# Designing an antibody against the charged tail of a pterin dehydratase

Some protein surfaces offer a binder an obvious greasy pocket. This one offers a patchwork. The target is a putative pterin-4-alpha-carbinolamine dehydratase from Methanobacteriaceae, and the site lies where its last helix runs into the end of the chain. Acidic and basic side chains sit close together there, with leucines and a phenylalanine between them. A binder has to answer each charge with its opposite and still cover the nonpolar patches. The binder here is an antibody Fv, with a heavy chain (HC) and a light chain (LC). Every structure and every effect on binding described below was computed with a structure prediction model, and none was measured.

Target sequence: MSLPQLLSQKEIEQNSSQLDNWSVLENRYLVSVFEFPDFVNALEFTVKVGLVAEEMQHHPEINLSWGKVALEITTDDMGGLTELDFLFALKVNKLFE

Starting Fv, heavy and light chains: VH: EVQLQQSGAELVKPGASVKLSCTASGFSITTRSIHWVKQRPEQGLEWIGRIRLRMGSIKYDPKFQGKATITADTSSNSAYLQLSSLTSEDTAVYYCSRGNVLLDDDYWGQGTLVTVSA VL: DIQMTQSPSSLSASLGGKVTITCKASQDIYNALAWYQHKPGKGPRLLIHYADKLQPGIPSRFSGSGSGRDYSFSISNLEPEDIATYYCLQDYLTSTFGGGTKLEIK

Residues are numbered sequentially along each chain shown, so antibody numbers may differ from standard schemes. On the target, the main features are the acids D20, E55, E83 and E97, the lysines K91 and K94, and the nonpolar residues L19, L87, L90 and F96. In the starting model, HC R50 and R52 form salt bridges with D20, and R52 also pairs with E97. LC D91 pairs with K94, while LC Y30 and Y92 lie against E83 and L87. Each mutation below was made on the best design so far, called the running best.

1. The first variant carried HC R54F, in CDR-H2. It was a much poorer predicted binder than the starting design, which stayed the running best. R54 had hydrogen-bonded to the backbone of the target's F96 and lain against F96 and E97. The model could not place the phenylalanine variant's interface with confidence, so its new contacts cannot be read. A likely reason for the drop is that phenylalanine, though it could suit F96, has neither the positive charge that suits E97 nor a side chain able to hydrogen-bond.

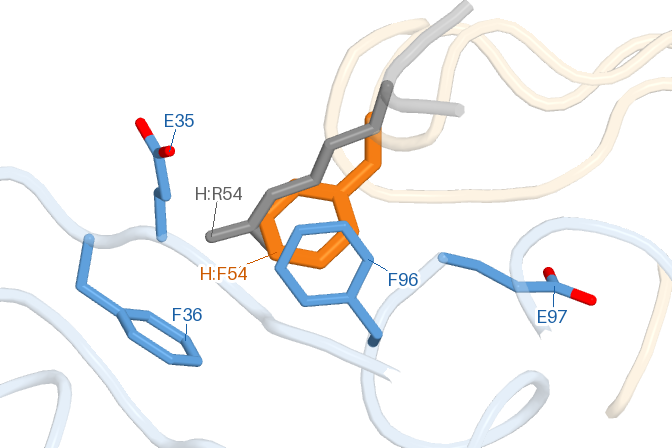
HC R54F laid onto the earlier design's pose, with the original side chain in gray, the new one in orange and target residues E35, F36, F96 and E97 in blue. Throughout, dashed lines are the polar contacts of just the one model drawn; the description keeps to bonds found in a majority of the models.

2. Next came HC L102Y, in CDR-H3. Predicted affinity decreased sharply, and the mutation was not kept. L102 had rested against K94 of the target, where a leucine can cover the nonpolar part of the lysine side chain. With tyrosine, the model gave no interface it could trust. Tyrosine is larger and carries a polar hydroxyl, so it may not fit the space leucine filled, but the contacts alone don't settle the matter.

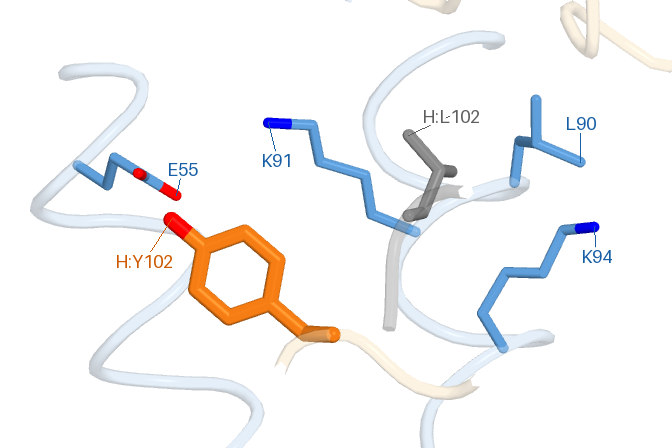
HC L102Y laid onto the earlier design's pose, near target residues E55, L90, K91 and K94.

3. The third variant tested LC Y92N, in CDR-L3. It was predicted to destabilize the complex severely, and the running best was unchanged. Y92 had done two jobs, hydrogen-bonding to E83 and laying its ring against E83 and L87. Asparagine can still hydrogen-bond, but it is smaller and has no aromatic ring. Losing cover over L87 is a plausible cause, although the variant's binding pose was too uncertain to show what replaced it.

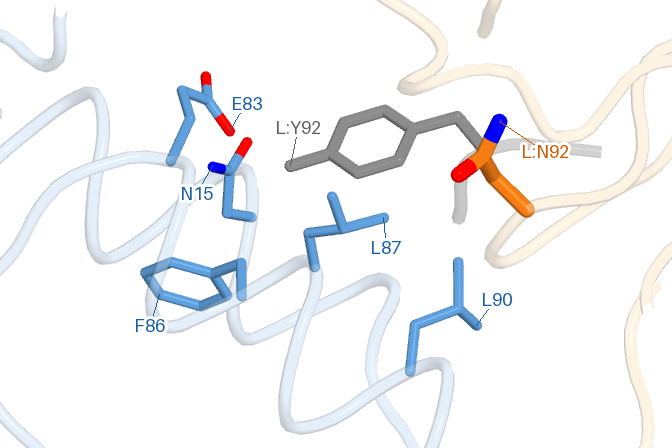
LC Y92N laid onto the earlier design's pose, with target residues N15, E83, F86, L87 and L90.

4. LC Y30K changed a CDR-L1 residue beside the same part of the target. The variant was a far poorer predicted binder and was set aside. Y30 had rested on E83 and L87. On paper, a lysine might have paired with the acidic E83, but the model did not settle on a reliable interface. One reading is that a charged, flexible chain is a poor substitute for an aromatic ring next to L87.

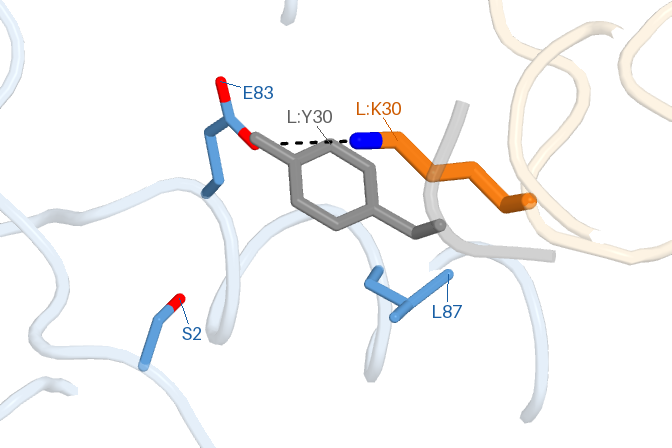
LC Y30K in close-up, with target residues S2, E83 and L87.

5. HC R32T replaced a CDR-H1 arginine with a small, uncharged threonine. The result was a poorer predicted binder, by a clear but not drastic margin, so R32 stayed. Both side chains made only marginal contact with E97. The visible losses were elsewhere, where LC Y30 no longer touched L87 and LC T94 no longer touched Q18. Removing a positive charge near E97 may have contributed, but the local contacts don't explain the result.

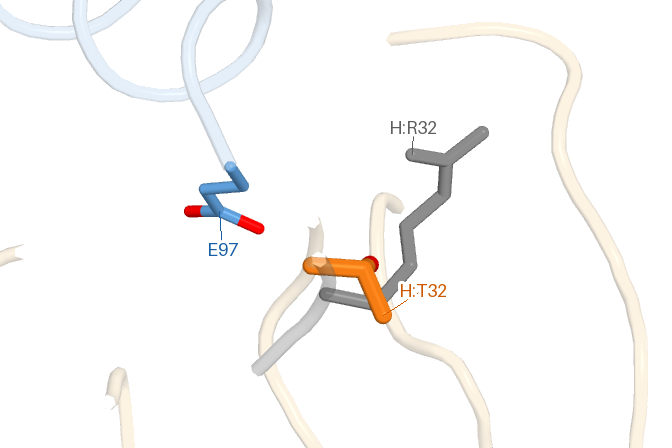
HC R32T in close-up beside target residue E97.

6. LC L93Q put a polar side chain at a CDR-L3 position. Predicted affinity fell steeply, and leucine was retained. L93 had nestled against N15, Q18 and L19 on the target. Glutamine is close to leucine in size but polar, so it probably covers L19 less well. No dependable pose emerged for the variant, which leaves its actual contacts unknown.

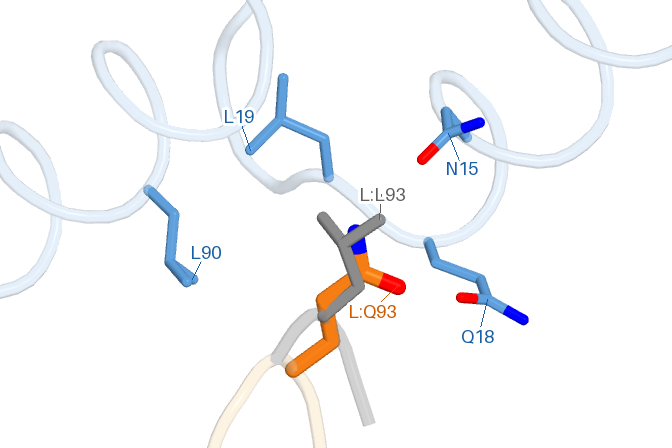
LC L93Q in close-up, with target residues N15, Q18, L19 and L90.

7. The same position was then tried as LC L93F. This variant was also a poorer predicted binder, though the drop was smaller than with glutamine, and the running best still stood. Phenylalanine kept contact with Q18 and L19 and reached L90, but lost N15. The backbone of LC D91 gained a hydrogen bond to K94. Against that, LC Y92 lost its hydrogen bond to E83, HC R54 lost its contact with E97, and LC T94 came away from Q18. The larger ring may have gained nonpolar contact at the expense of its neighbors.

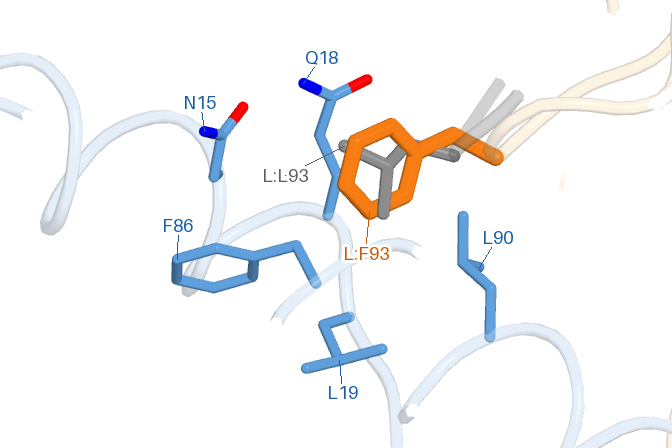
LC L93F in close-up, with target residues N15, Q18, L19, F86 and L90.

8. LC A32L enlarged a small CDR-L1 residue. The variant was a far better predicted binder and became the new running best. A32 had made no steady contact with the target, whereas L32 rested against K94. Nearby, LC Y50 gained a hydrogen bond to E55 and lay against it, and the backbone of LC D91 hydrogen-bonded to K94. There was a price, since Y30 lost its contact with E83, and Y92 lost both its hydrogen bond to E83 and its contact with L87. The likely benefit is that leucine's extra nonpolar surface covers the carbon chain of K94.

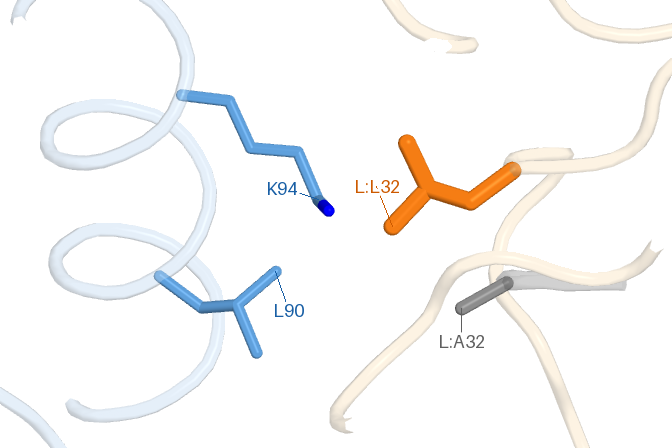
LC A32L in close-up, with target residues L90 and K94.

9. Working from the A32L design, LC D91E kept the negative charge in CDR-L3 but lengthened the side chain. It was predicted to destabilize the complex to a clear degree, and D91 was kept. The backbone hydrogen bond to K94 survived, but the salt bridge with K94 did not, and the glutamate now sat close to the like-charged E97. New contacts from HC S33 and N100 to E97 did not make up for this. Here the length of the acid seems to matter as well as its charge.

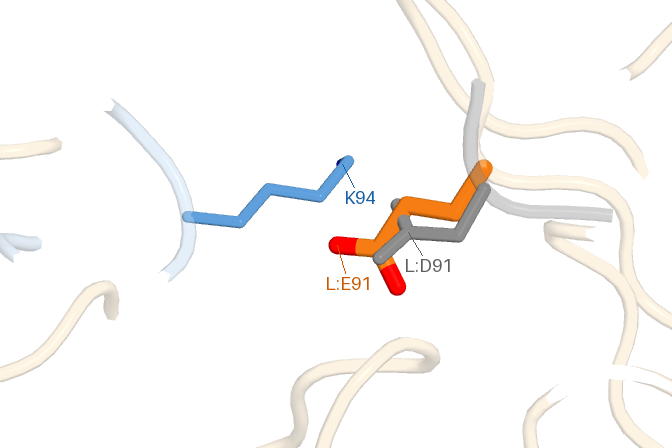
LC D91E in close-up, with target residue K94.

10. LC L32I returned to the CDR-L1 position, swapping leucine for an isomer of the same size. The variant was a poorer predicted binder, and L32 remained in the running best. Isoleucine still rested against K94. The one recorded loss was on the other chain, where HC L102 no longer touched L95. Isoleucine's different branching may fit less well, but the contacts give only a thin explanation.

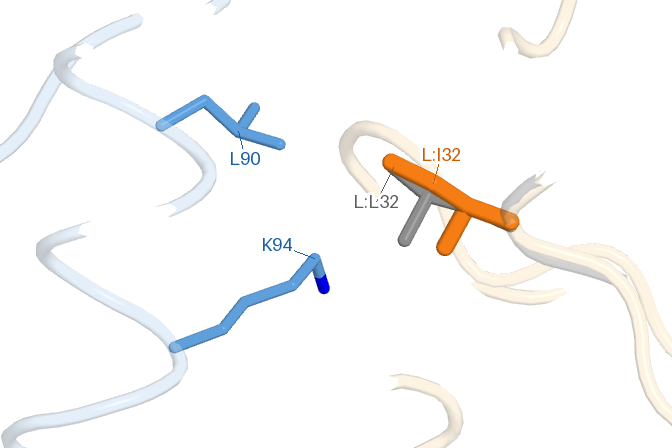
LC L32I in close-up, with target residues L90 and K94.

11. LC Y50G stripped a CDR-L2 tyrosine down to glycine. Predicted affinity decreased clearly, and the mutation was not carried forward. Y50 had hydrogen-bonded to both E55 and K91 and lain against E55, while G50 had no steady contact with the target. A new backbone hydrogen bond from HC S33 to E97 did not compensate. The simplest inference is that glycine, with no side chain, cannot replace what tyrosine did there.

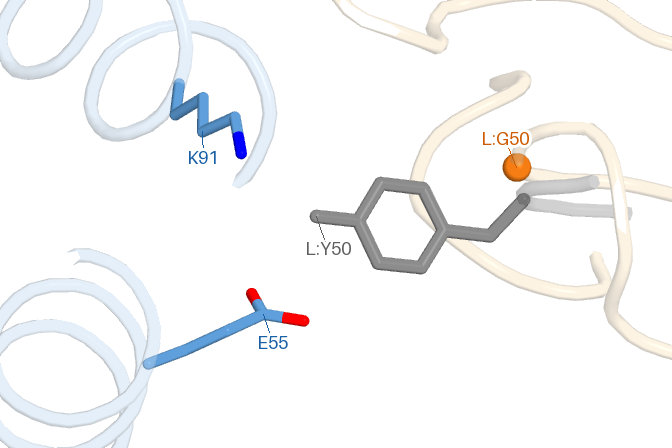
LC Y50G in close-up, with target residues E55 and K91.

12. HC M55N exchanged a long, nonpolar CDR-H2 side chain for a short, polar one. The complex was predicted to be strongly destabilized, so M55 stayed. Methionine had spread across D20, N21, N93 and F96, and asparagine kept only D20, through a hydrogen bond. Around it, HC R52 lost its salt bridge with D20, S57 its hydrogen bond to D20, and K59 its bond to the backbone of Q18. A few new contacts formed elsewhere, including HC L103 with K48. Asparagine is probably too small and too polar to cover F96 as methionine does.

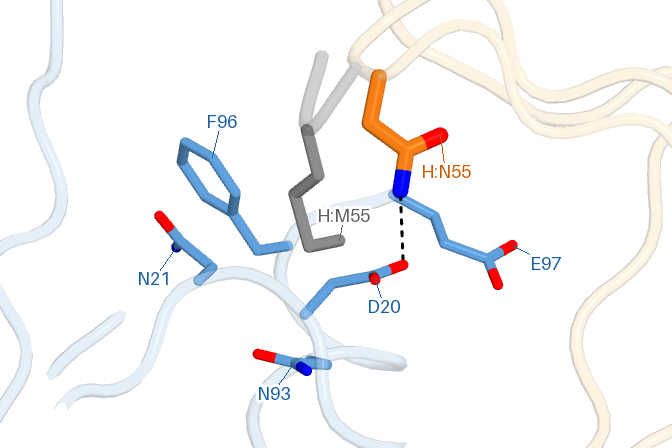
HC M55N in close-up, with target residues D20, N21, N93, F96 and E97.

13. HC S33A removed a hydroxyl from CDR-H1. This variant was a better predicted binder, by a clear margin, and replaced the running best. S33 had hydrogen-bonded to E97, while A33 simply lay against it. In exchange, the backbone of HC R32 hydrogen-bonded to the backbone of E97, and HC N100 also came to rest against E97. Those new contacts may outweigh the lost hydrogen bond.

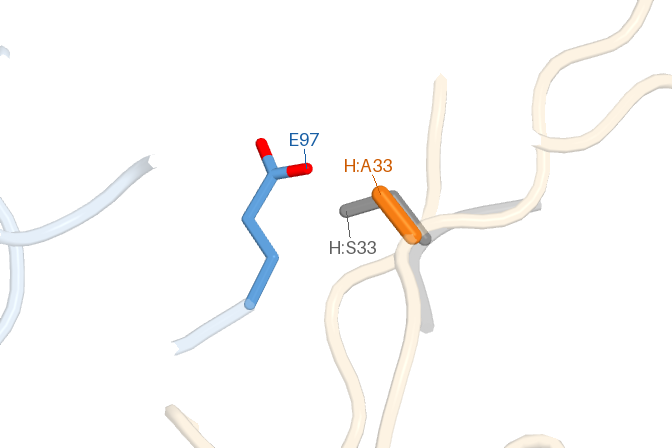
HC S33A in close-up beside target residue E97.

14. HC N100H placed a bulkier ring in CDR-H3. It was a much poorer predicted binder, and N100 was retained. The asparagine had hydrogen-bonded to E97 and to the backbone of K94, touching both residues, but histidine kept only its contact with K94. HC M55 also lost D20 and E97, and HC L102 lost L95. Histidine's larger size may have disturbed this crowded stretch.

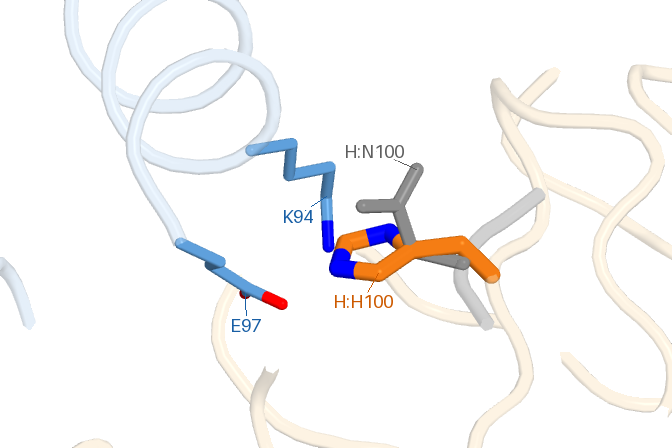
HC N100H in close-up, with target residues K94 and E97.

15. HC A33N revisited CDR-H1 with a larger, polar side chain. The variant was a poorer predicted binder, so alanine kept its place. Asparagine did hydrogen-bond to E97 and stayed in contact with it. However, the backbone bond between HC R32 and E97 disappeared, and HC R54 and M55 both lost their contacts with E97. Asparagine's extra bulk may have cost more than its hydrogen bond returned.

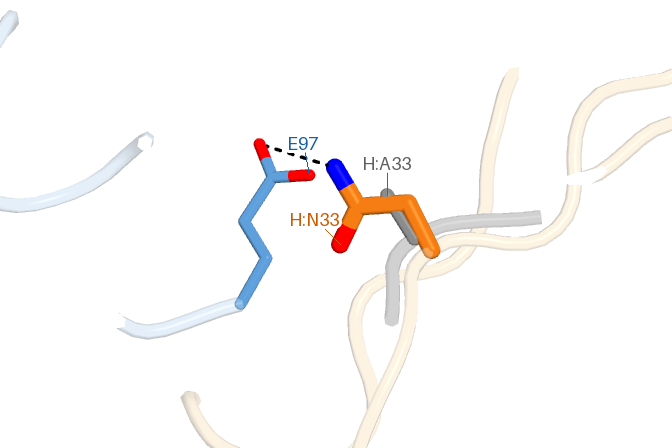
HC A33N in close-up beside target residue E97.

16. HC S57N made a similar increase in size in CDR-H2. Predicted affinity dropped sharply, and the mutation was dropped. Both serine and asparagine hydrogen-bonded to D20, so the direct contact does not account for the change. What went missing was the salt bridge from HC R52 to D20, along with M55's contacts with D20 and N21. The larger side chain may have crowded its neighbors.

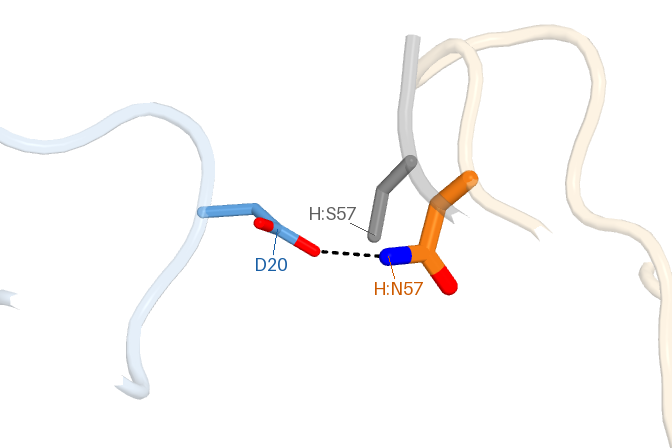
HC S57N in close-up beside target residue D20.

17. LC L93Y brought a third replacement to this CDR-L3 position, now on the design carrying LC A32L and HC S33A. It was a better predicted binder, by a clear margin, and became the running best. In that design, L93 had touched Q18 and L90. Tyrosine touched N15, Q18, L19 and L90, and also hydrogen-bonded to N15. HC K59 gained a salt bridge with D20, while LC Y92 regained L87 and made a backbone hydrogen bond to K94. A ring with a polar hydroxyl plausibly suits this mix of polar and nonpolar neighbors.

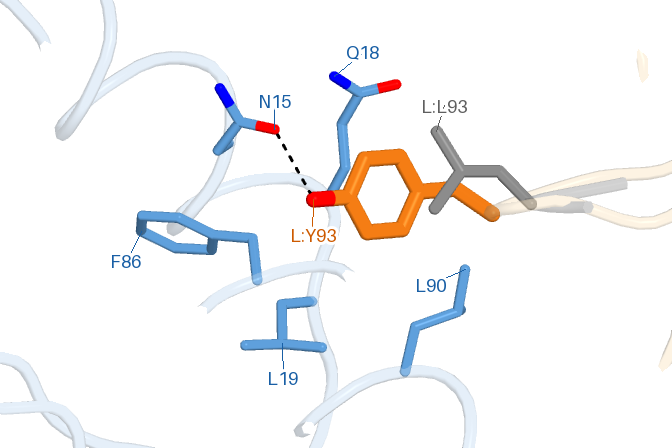
LC L93Y in close-up, with target residues N15, Q18, L19, F86 and L90.

The overall best design is therefore the starting Fv with LC A32L, HC S33A and LC L93Y. It is a far better predicted binder than the start, though whether it binds in reality is unknown.

Final Fv, heavy and light chains: VH: EVQLQQSGAELVKPGASVKLSCTASGFSITTRAIHWVKQRPEQGLEWIGRIRLRMGSIKYDPKFQGKATITADTSSNSAYLQLSSLTSEDTAVYYCSRGNVLLDDDYWGQGTLVTVSA VL: DIQMTQSPSSLSASLGGKVTITCKASQDIYNLLAWYQHKPGKGPRLLIHYADKLQPGIPSRFSGSGSGRDYSFSISNLEPEDIATYYCLQDYYTSTFGGGTKLEIK

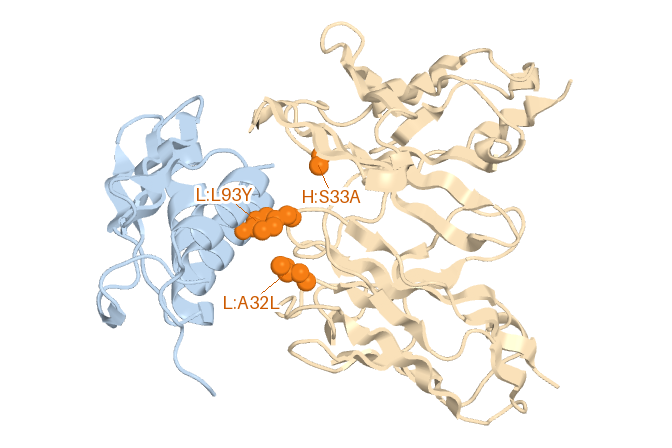
The whole final complex, with the target in pale blue, the binder in pale orange and the side chains that differ from the start shown as orange spheres.

What do the predictions favor against this target? First, a positively charged CDR-H2. HC R50 and R52 answer D20, R52 also answers E97, and R54 holds the end of the chain at F96 and E97. Of these arginines only R54 was tested, and phenylalanine was a poor replacement. Between them, M55 supplies the long nonpolar side chain that F96 seems to want, and S57 appears to need to stay small.

Around E97, the predictions favor a small residue at HC 33, where alanine did better than serine or asparagine, and asparagine rather than histidine at HC 100. A new hydrogen bond is not automatically a gain, as A33N showed.

K94 wants two things at once: an acid of the right length, with aspartate favored over glutamate at LC 91, and nonpolar cover, with leucine favored at LC 32 and HC 102. Along the helix carrying E83, L87 and K91, tyrosines at LC 30, 50 and 92 are favored over the smaller or charged residues tried.

LC 93 sits over both polar and nonpolar residues, and tyrosine is the favored choice. Phenylalanine was tried there only in the starting design, so the value of tyrosine's hydroxyl is not cleanly isolated. The changes to avoid are those that remove an aromatic ring beside L87, shorten the nonpolar reach toward F96, or add bulk where the interface near D20 and E97 is already full.